An aspartate on a short helix stood out at this site, a negative charge beside a run of mostly hydrophobic side chains. It belonged to the target, a YbjN domain-containing protein from Streptosporangiaceae, and the binder was a nanobody. All structures and binding changes described here were computed, not measured.

Target sequence: MAMPSYDLDVLRAAFPAWSLFCSDAGVFYATRRGVHLRNADIDKGLRQTVSANDAETFVSLLRDQTRMAVRS

Starting nanobody, numbered sequentially rather than by an antibody scheme: EVQLVESGGGLVQPGGSLTLSCAASGFAVSEFFMAWYRQAPGKKRELVAGIYRGVPPSYADSVKGRFTISRDNAKNSVYLQMNSLRAEDTAVYYCAATDLGIVIGGRLLYYWGQGTLVTVSS

Here is the predicted structure of the unmutated complex.
């Protein structure tokens, strides 16, 4: 079952640094807003865009990316 | 055991103010996405306001500038200050919490209070 729009609204509120959407095929995408990652950031594991075929993986990716950015 | 207990609802005149409180137990409000939802008769439940860790609070467009969500970590409580109330704010208000966990079926896992009724009427 695809994530309903209000769950996506909660994720948008929780991860405001990301632009989030879910495609018609059920794939979740998140792209960082207004930030161009440096090579050093990418080498540490930061990604400009993440995607996942299921909601659990998607939220885990967002949490991991947020944790990495704070600790950098 | 997770519990959320709302209070502060009641009857108020248009233009008036109310403060809703949500006392949480079984988890720390500082760690969860805490939210207020409301449901008017015959309408779908809607997100009114949310607060999560250090992120600036979010609000529905219909309440921006009138409602303020806040959190007191020492009391493990969340509040909704409602000012300039209008008839269309009449609803049952629910405190909600999620650690952003996902259950089978791809839905966020939420904990809900029982709700507190706010009636805005002359």
């Amino acid at each position: 079952m695809a994530m309903p729009s209000y769950d996506l609204d909660v994720l948008r509120a929780a991860f405001p640094a990301w632009s989030l959407f879910c495609s018609d095929a059920g794939v979740f995408y998140a792209t960082r807003r207004g930030v161009h990652l440096r090579n050093a950031d990418i080498d540490k594991g930061l990604r400009q865009t993440v995607s996942a075929n299921d909601a659990e993986t998607f939220v885990s990716l967002l949490r991991d990316q947020t944790r990495m950015a704070v600790r950098s | 055991e997770v519990q959320l207990v709302e209070s502060g609802g009641g009857l108020v005149q248009p233009g008036g103010s109310l403060t809703l409180s949500c006392a949480a137990s079984g988890f720390a409000v500082s760690e969860f996405f805490m939210a207020w939802y409301r449901q008017a008769p015959g309408k779908k439940r809607e997100l009114v306001a949310g607060i999560y860790r250090g992120v600036p609070p979010s609000y529905a467009d219909s309440v921006k500038g009138r409602f303020t969500i806040s959190r007191d970590n020492a009391k493990n409580s969340v509040y909704l200050q409602m000012n300039s109330l209008r008839a269309e704010d009449t609803a049952v208000y629910y405190c909600a919490a999620t650690d952003l966990g996902i259950v089978i079926g791809g839905r966020l896992l939420y904990y809900w209070g029982q709700g507190t009724l706010v009636t805005v009427s002359s």

That aspartate, Asp7, met Arg107, Leu108 and Tyr110 of the binder's CDR3 loop. CDR1 laid Phe33 against the same helix, and CDR2 reached target Ala14 and Pro16. Each step mutated the incumbent, the best design up to that point.

The first step put tryptophan in place of Phe33, lysine in place of Val55 and glycine in place of Ile102, giving a much looser predicted binder. Phe33 had covered target Val10, Ala13 and Ala14, Val55 had touched target Pro16, and Ile102 had rested on target Ala55, Glu56 and Val59. Disturbing these hydrophobic contacts together may have been too much, but the variant could not be placed reliably.

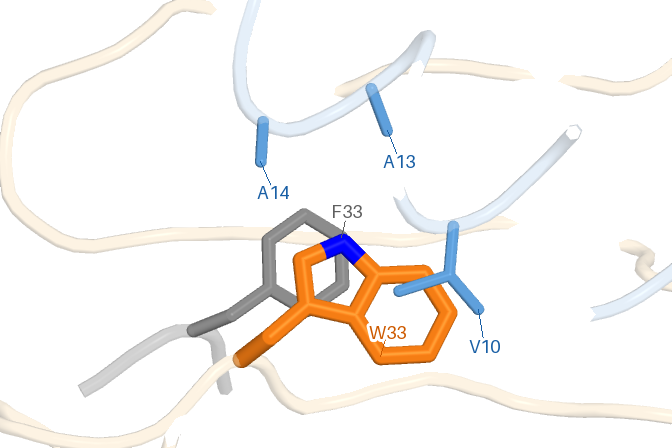
Tryptophan in place of Phe33, with the old side chain gray, the new one orange, and target Val10, Ala13 and Ala14 blue. Each close-up shows one of several predicted models, with close polar atoms joined by dashes; some don't hold up in repeat predictions, and the text doesn't count them.

Glutamate in place of Asp99, phenylalanine in place of Gly106 and lysine in place of Tyr110 were predicted to leave the nanobody less able to bind. Asp99's backbone had hydrogen-bonded to target Arg63, and Gly106 had been peripheral. Tyr110 had leaned on target Tyr6 and hydrogen-bonded to Asp7, so I suspected its loss, though the new geometry was uncertain.

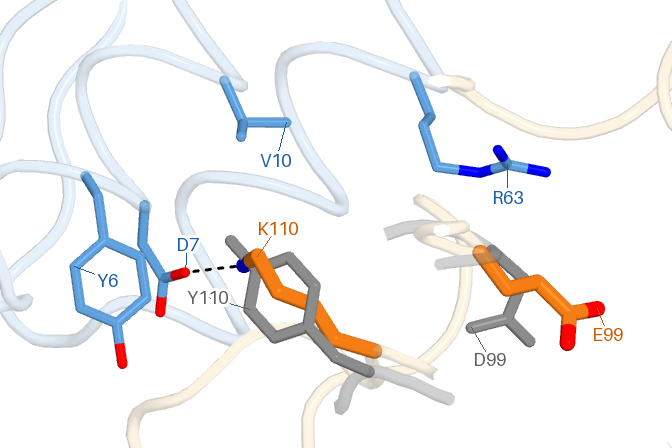
Lysine in place of Tyr110 and glutamate in place of Asp99, near target Tyr6, Asp7 and Arg63.

With glutamine in place of Leu100, arginine in place of Leu108 and tryptophan in place of Tyr110, modelled binding was far weaker. The leucines had covered target Phe15 and Val10, respectively, nonpolar surfaces that polar replacements probably suited poorly. There was no dependable structure to confirm this.

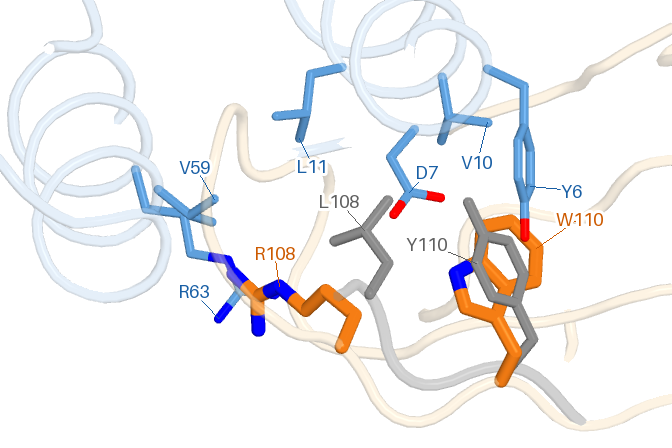
Tryptophan in place of Tyr110 and arginine in place of Leu108, overlaid on the earlier pose near target Tyr6, Asp7 and Val10.

Isoleucine in place of Thr98, valine in place of Ile102 and phenylalanine in place of Leu108 seemed neutral for predicted binding. Phe108 kept the backbone hydrogen bond to target Asp7 and reached Leu11 and Val59, while Ile98 and Val102 made no lasting contact. Binder Val103 took over some of Ile102's packing, but Leu100 left target Phe15. Gains and losses may have cancelled, and the starting design stayed.

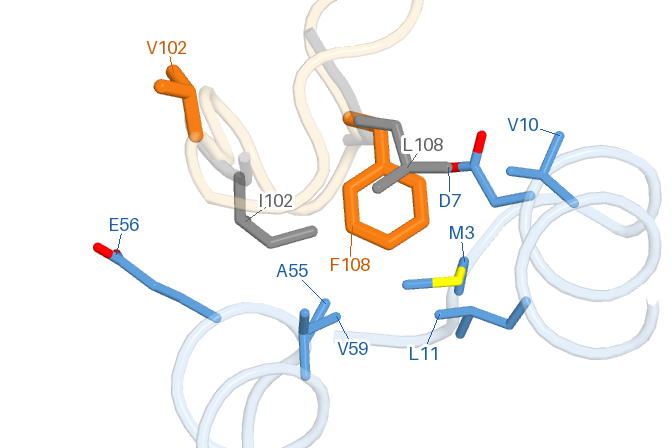
Phenylalanine in place of Leu108 and valine in place of Ile102, with target Asp7, Leu11 and Val59.

With threonine in place of Val55, isoleucine in place of Thr98 and arginine in place of Gly105, the binder was predicted to grip far better. Threonine, shaped like valine but bearing a hydroxyl, kept the contact with target Pro16 and added a hydrogen bond to the Ala14 backbone. Binder Tyr52 gained target Phe15 and a hydrogen bond to Arg63, and binder Pro56 settled on Pro16, although CDR3 shed some contacts. Neither Ile98 nor Arg105 engaged the target consistently, which suggested a better-seated CDR2 without isolating any one mutation. All three were carried forward.

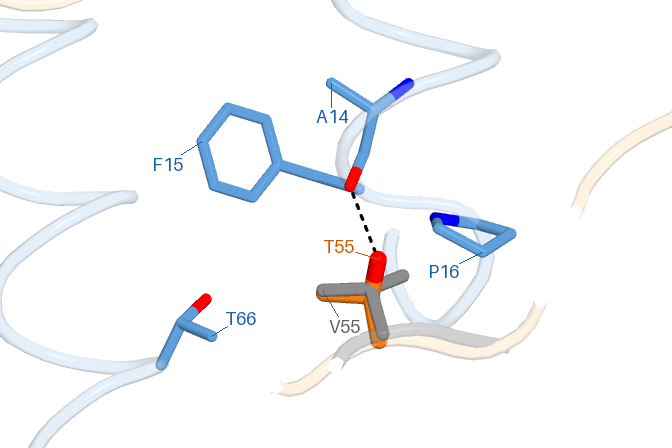
Threonine in place of Val55, with the old binder overlaid on the new pose near target Ala14, Phe15 and Pro16.

Next came leucine in place of Phe33, phenylalanine in place of Leu100 and threonine in place of Arg107, and the prediction was strongly unfavorable. Arg107 had formed a salt bridge with target Asp7 and a hydrogen bond with Tyr6, and threonine lacked both its charge and its reach. With the other two mutations also altering packing, and no credible complex, the cause stayed open.

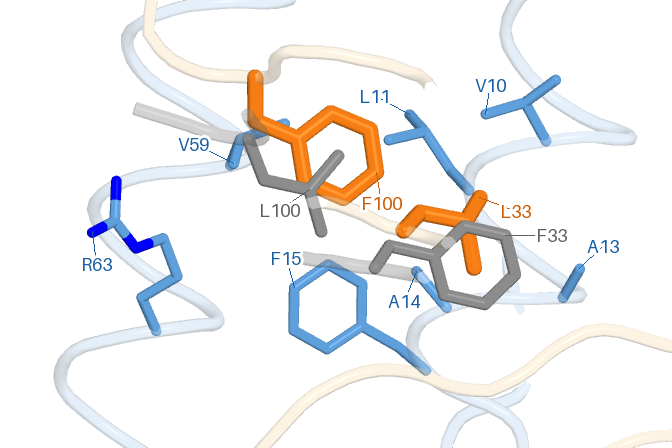
Phenylalanine in place of Leu100 and leucine in place of Phe33, beside target Val10, Ala14 and Phe15.

Alanine in place of Phe33, phenylalanine in place of Tyr52 and tyrosine in place of Gly106 made a much looser binder in the model. Its placement was unresolved, but it lacked the ring over target Val10 and the hydroxyl that had presumably bonded to target Arg63. Extra bulk at 106 may also have strained CDR3.

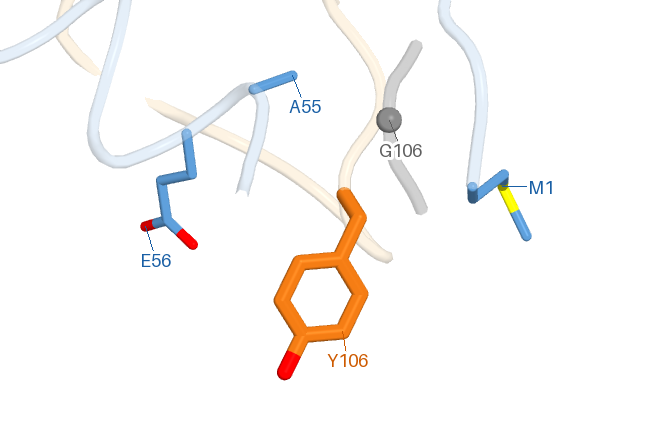
Tyrosine in place of Gly106, overlaid on the earlier pose near target Met1, Ala55 and Glu56.

The variant with glycine in place of Phe33, aspartate in place of Gly101 and lysine in place of Gly106 was expected to be far less able to bind. Both original glycines had only brushed the target. Stripping Phe33 from the helix seemed the simplest explanation, though without a trustworthy pose I could not exclude the new charges.

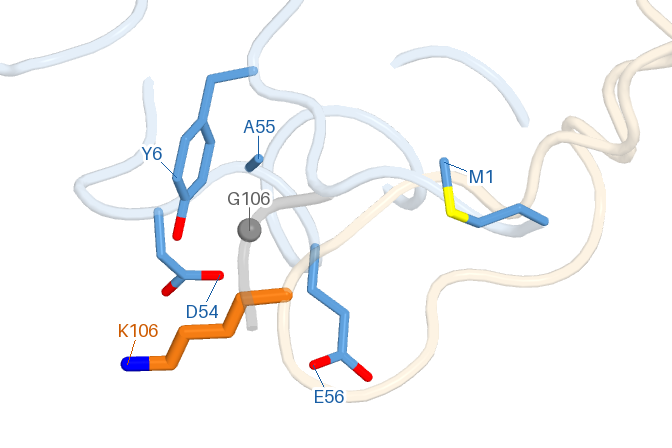
Lysine in place of Gly106, near target Tyr6, Asp54 and Glu56.

With methionine in place of Phe33, aspartate in place of Ser58 and lysine in place of Arg107, the computed association was far weaker. Ser58 had hydrogen-bonded to the backbone of target Ala13, where a carboxylate might be unwelcome. No clear arrangement emerged, and conserving hydrophobicity at 33 and charge at 107 did not preserve this combination.

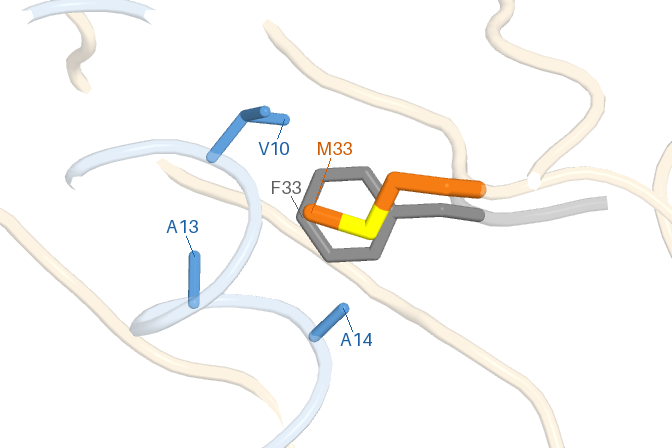
Methionine in place of Phe33, against target Val10, Ala13 and Ala14.

Glutamate in place of Thr55, isoleucine in place of Pro56 and phenylalanine in place of Leu108 appeared to help predicted binding. Glu55 gave up the bond to target Ala14 for one to Thr66 and lay against Phe15, while Ile56 still covered target Pro16. Phe108 spread across target Met3, Asp7, Val10 and Leu11, keeping its backbone hydrogen bond. Binder Leu47 also met target Ala13, and binder Tyr52 and Arg53 closed against target Arg63. The broader packing plausibly outweighed the loss of Arg107's salt bridge. Phe108 had appeared earlier in a neutral combination, so the credit belonged to the set, which entered the new incumbent.

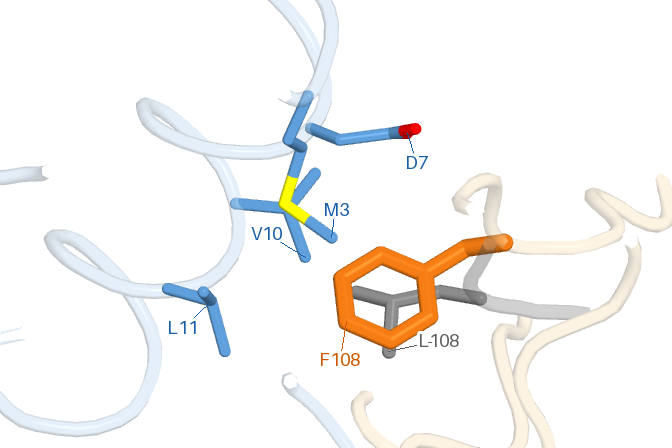
Phenylalanine in place of Leu108, among target Met3, Asp7, Val10 and Leu11.

With serine in place of Gly54, arginine in place of Glu55 and threonine in place of Ser58, the modelled grip was much poorer. Arg55 hydrogen-bonded to the target's Ala14 backbone instead of Thr66, and Thr58 lost the bond to target Ala13. Binder Tyr52 and Arg53 no longer rested on target Arg63, perhaps because another positive charge nearby unsettled CDR2.

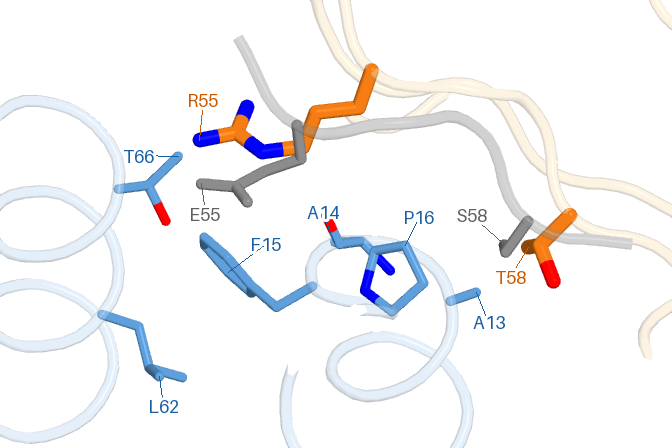
Arginine in place of Glu55 and threonine in place of Ser58, near target Ala13, Ala14, Phe15 and Thr66.

For leucine in place of Phe33, tryptophan in place of Arg53 and histidine in place of Phe108, the computed verdict was heavily unfavorable. Leu33 no longer reached target Ala13, and His108 abandoned the hydrophobic patch for target Tyr6. Trp53 removed a like-charge pairing with target Arg63, but apparently could not compensate.

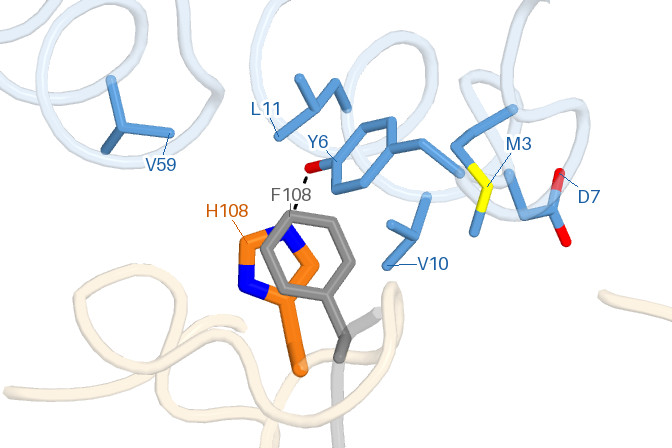
Histidine in place of Phe108, with target Tyr6, Asp7, Val10 and Leu11.

Isoleucine in place of Pro57, phenylalanine in place of Gly106 and lysine in place of Phe108 yielded a far looser predicted binder. Pro57 and Gly106 had only grazed the target, so I suspected the exchange of a well-packed ring for a charge. The complex was poorly defined, however, and replacing proline or glycine could also have reshaped a loop.

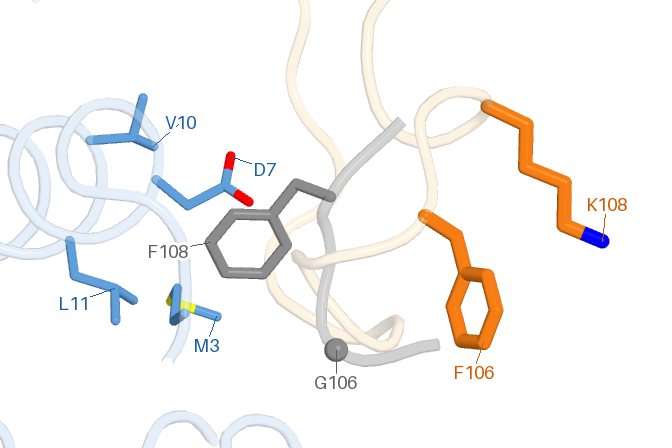
Lysine in place of Phe108 and phenylalanine in place of Gly106, overlaid on the earlier pose near target Met3, Asp7 and Val10.

Isoleucine in place of Pro57 and lysine in place of Phe108, now with glutamate in place of Ser58, were predicted to leave the nanobody much less able to bind. Again there was no reliable pose. Gly106 was intact this time, which cast suspicion on the shared pair, although losing Ser58's bond to target Ala13 could have contributed.

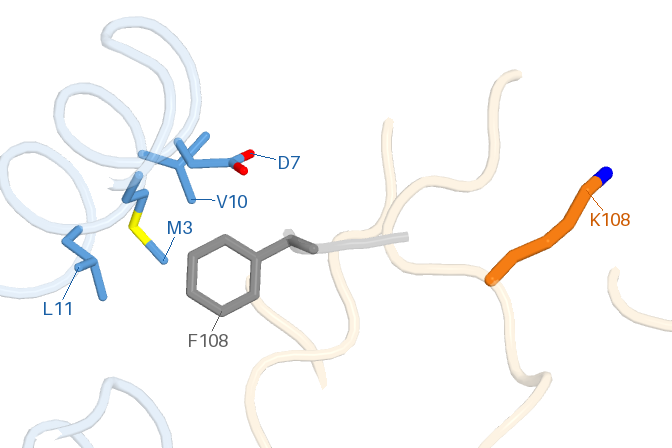
Lysine in place of Phe108, overlaid on the earlier pose beside target Asp7, Val10 and Leu11.

With phenylalanine in place of Ile56, isoleucine in place of Arg107 and tryptophan in place of Tyr110, predicted binding was much weaker. Ile107 lost target Pro4 and Tyr6, and Trp110 kept only target Val10, forfeiting hydrogen bonds to Tyr6 and Asp7. Phe56 added target Ala17, seemingly a poor return for those polar anchors.

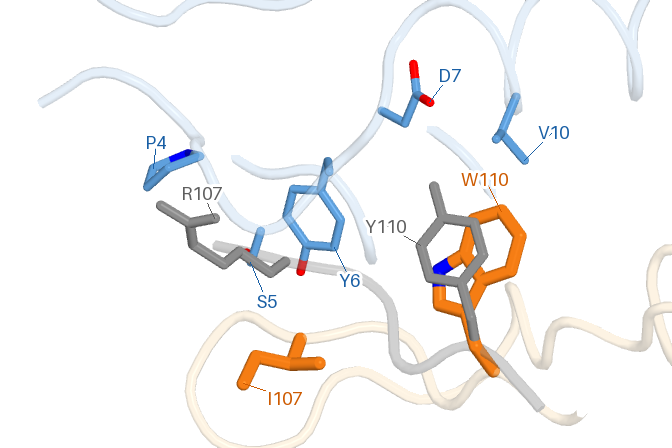
Tryptophan in place of Tyr110 and isoleucine in place of Arg107, near target Pro4, Tyr6 and Asp7.

Phenylalanine in place of Tyr52, histidine in place of Gly54 and tyrosine in place of Phe108 seemed to hurt modelled binding badly. Phe52 retained its packing and His54 stayed marginal. Tyr108, however, lost target Met3, Val10 and the backbone bond to Asp7, and other CDR3 contacts fell away too. Its hydroxyl may have been hard to accommodate on that nonpolar patch.

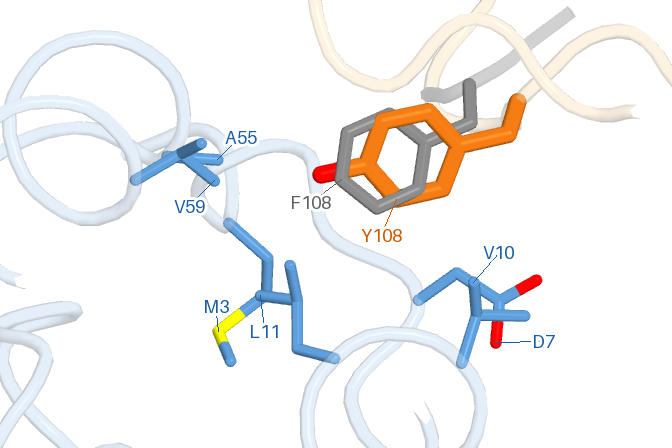
Tyrosine in place of Phe108, among target Met3, Asp7, Val10 and Leu11.

The best design overall came from the tenth step and was predicted to bind far better than the start. It carried Glu55, Ile56, Ile98, Arg105 and Phe108.

Final sequence: EVQLVESGGGLVQPGGSLTLSCAASGFAVSEFFMAWYRQAPGKKRELVAGIYRGEIPSYADSVKGRFTISRDNAKNSVYLQMNSLRAEDTAVYYCAAIDLGIVIRGRFLYYWGQGTLVTVSS

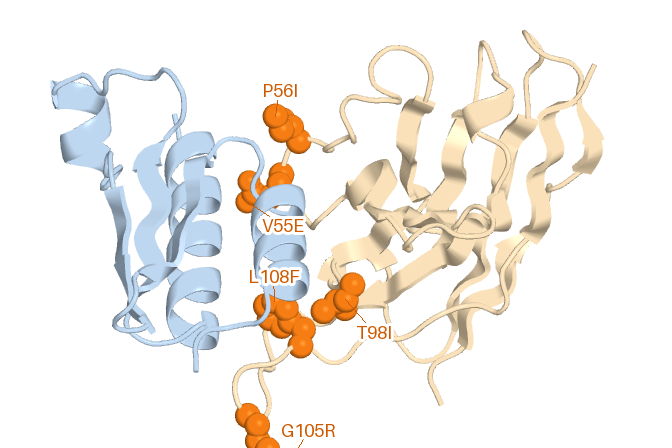
The whole final complex, with the target pale blue, the binder pale orange and side chains differing from the start as orange spheres.

The predictions favored aromatic cover along the target's first helix: binder Phe33 over Val10, Ala13 and Ala14, and phenylalanine at binder position 108 over Met3, Val10 and Leu11, where leucine was also serviceable. Beside these they favored Arg107 and Tyr110, supplying hydrogen bonds around target Tyr6 and Asp7. In CDR2 they favored Tyr52 against target Phe15 and Arg63, a hydrogen-bonding threonine or glutamate at 55, a nonpolar residue at 56 over target Pro16, and a small serine at 58 beside target Ala13. They disfavored combinations that replaced Phe33, Ser58, Arg107 or Tyr110, put positive charge at 55, or made 108 polar. Because mutations always came in groups, each of these preferences remained an inference.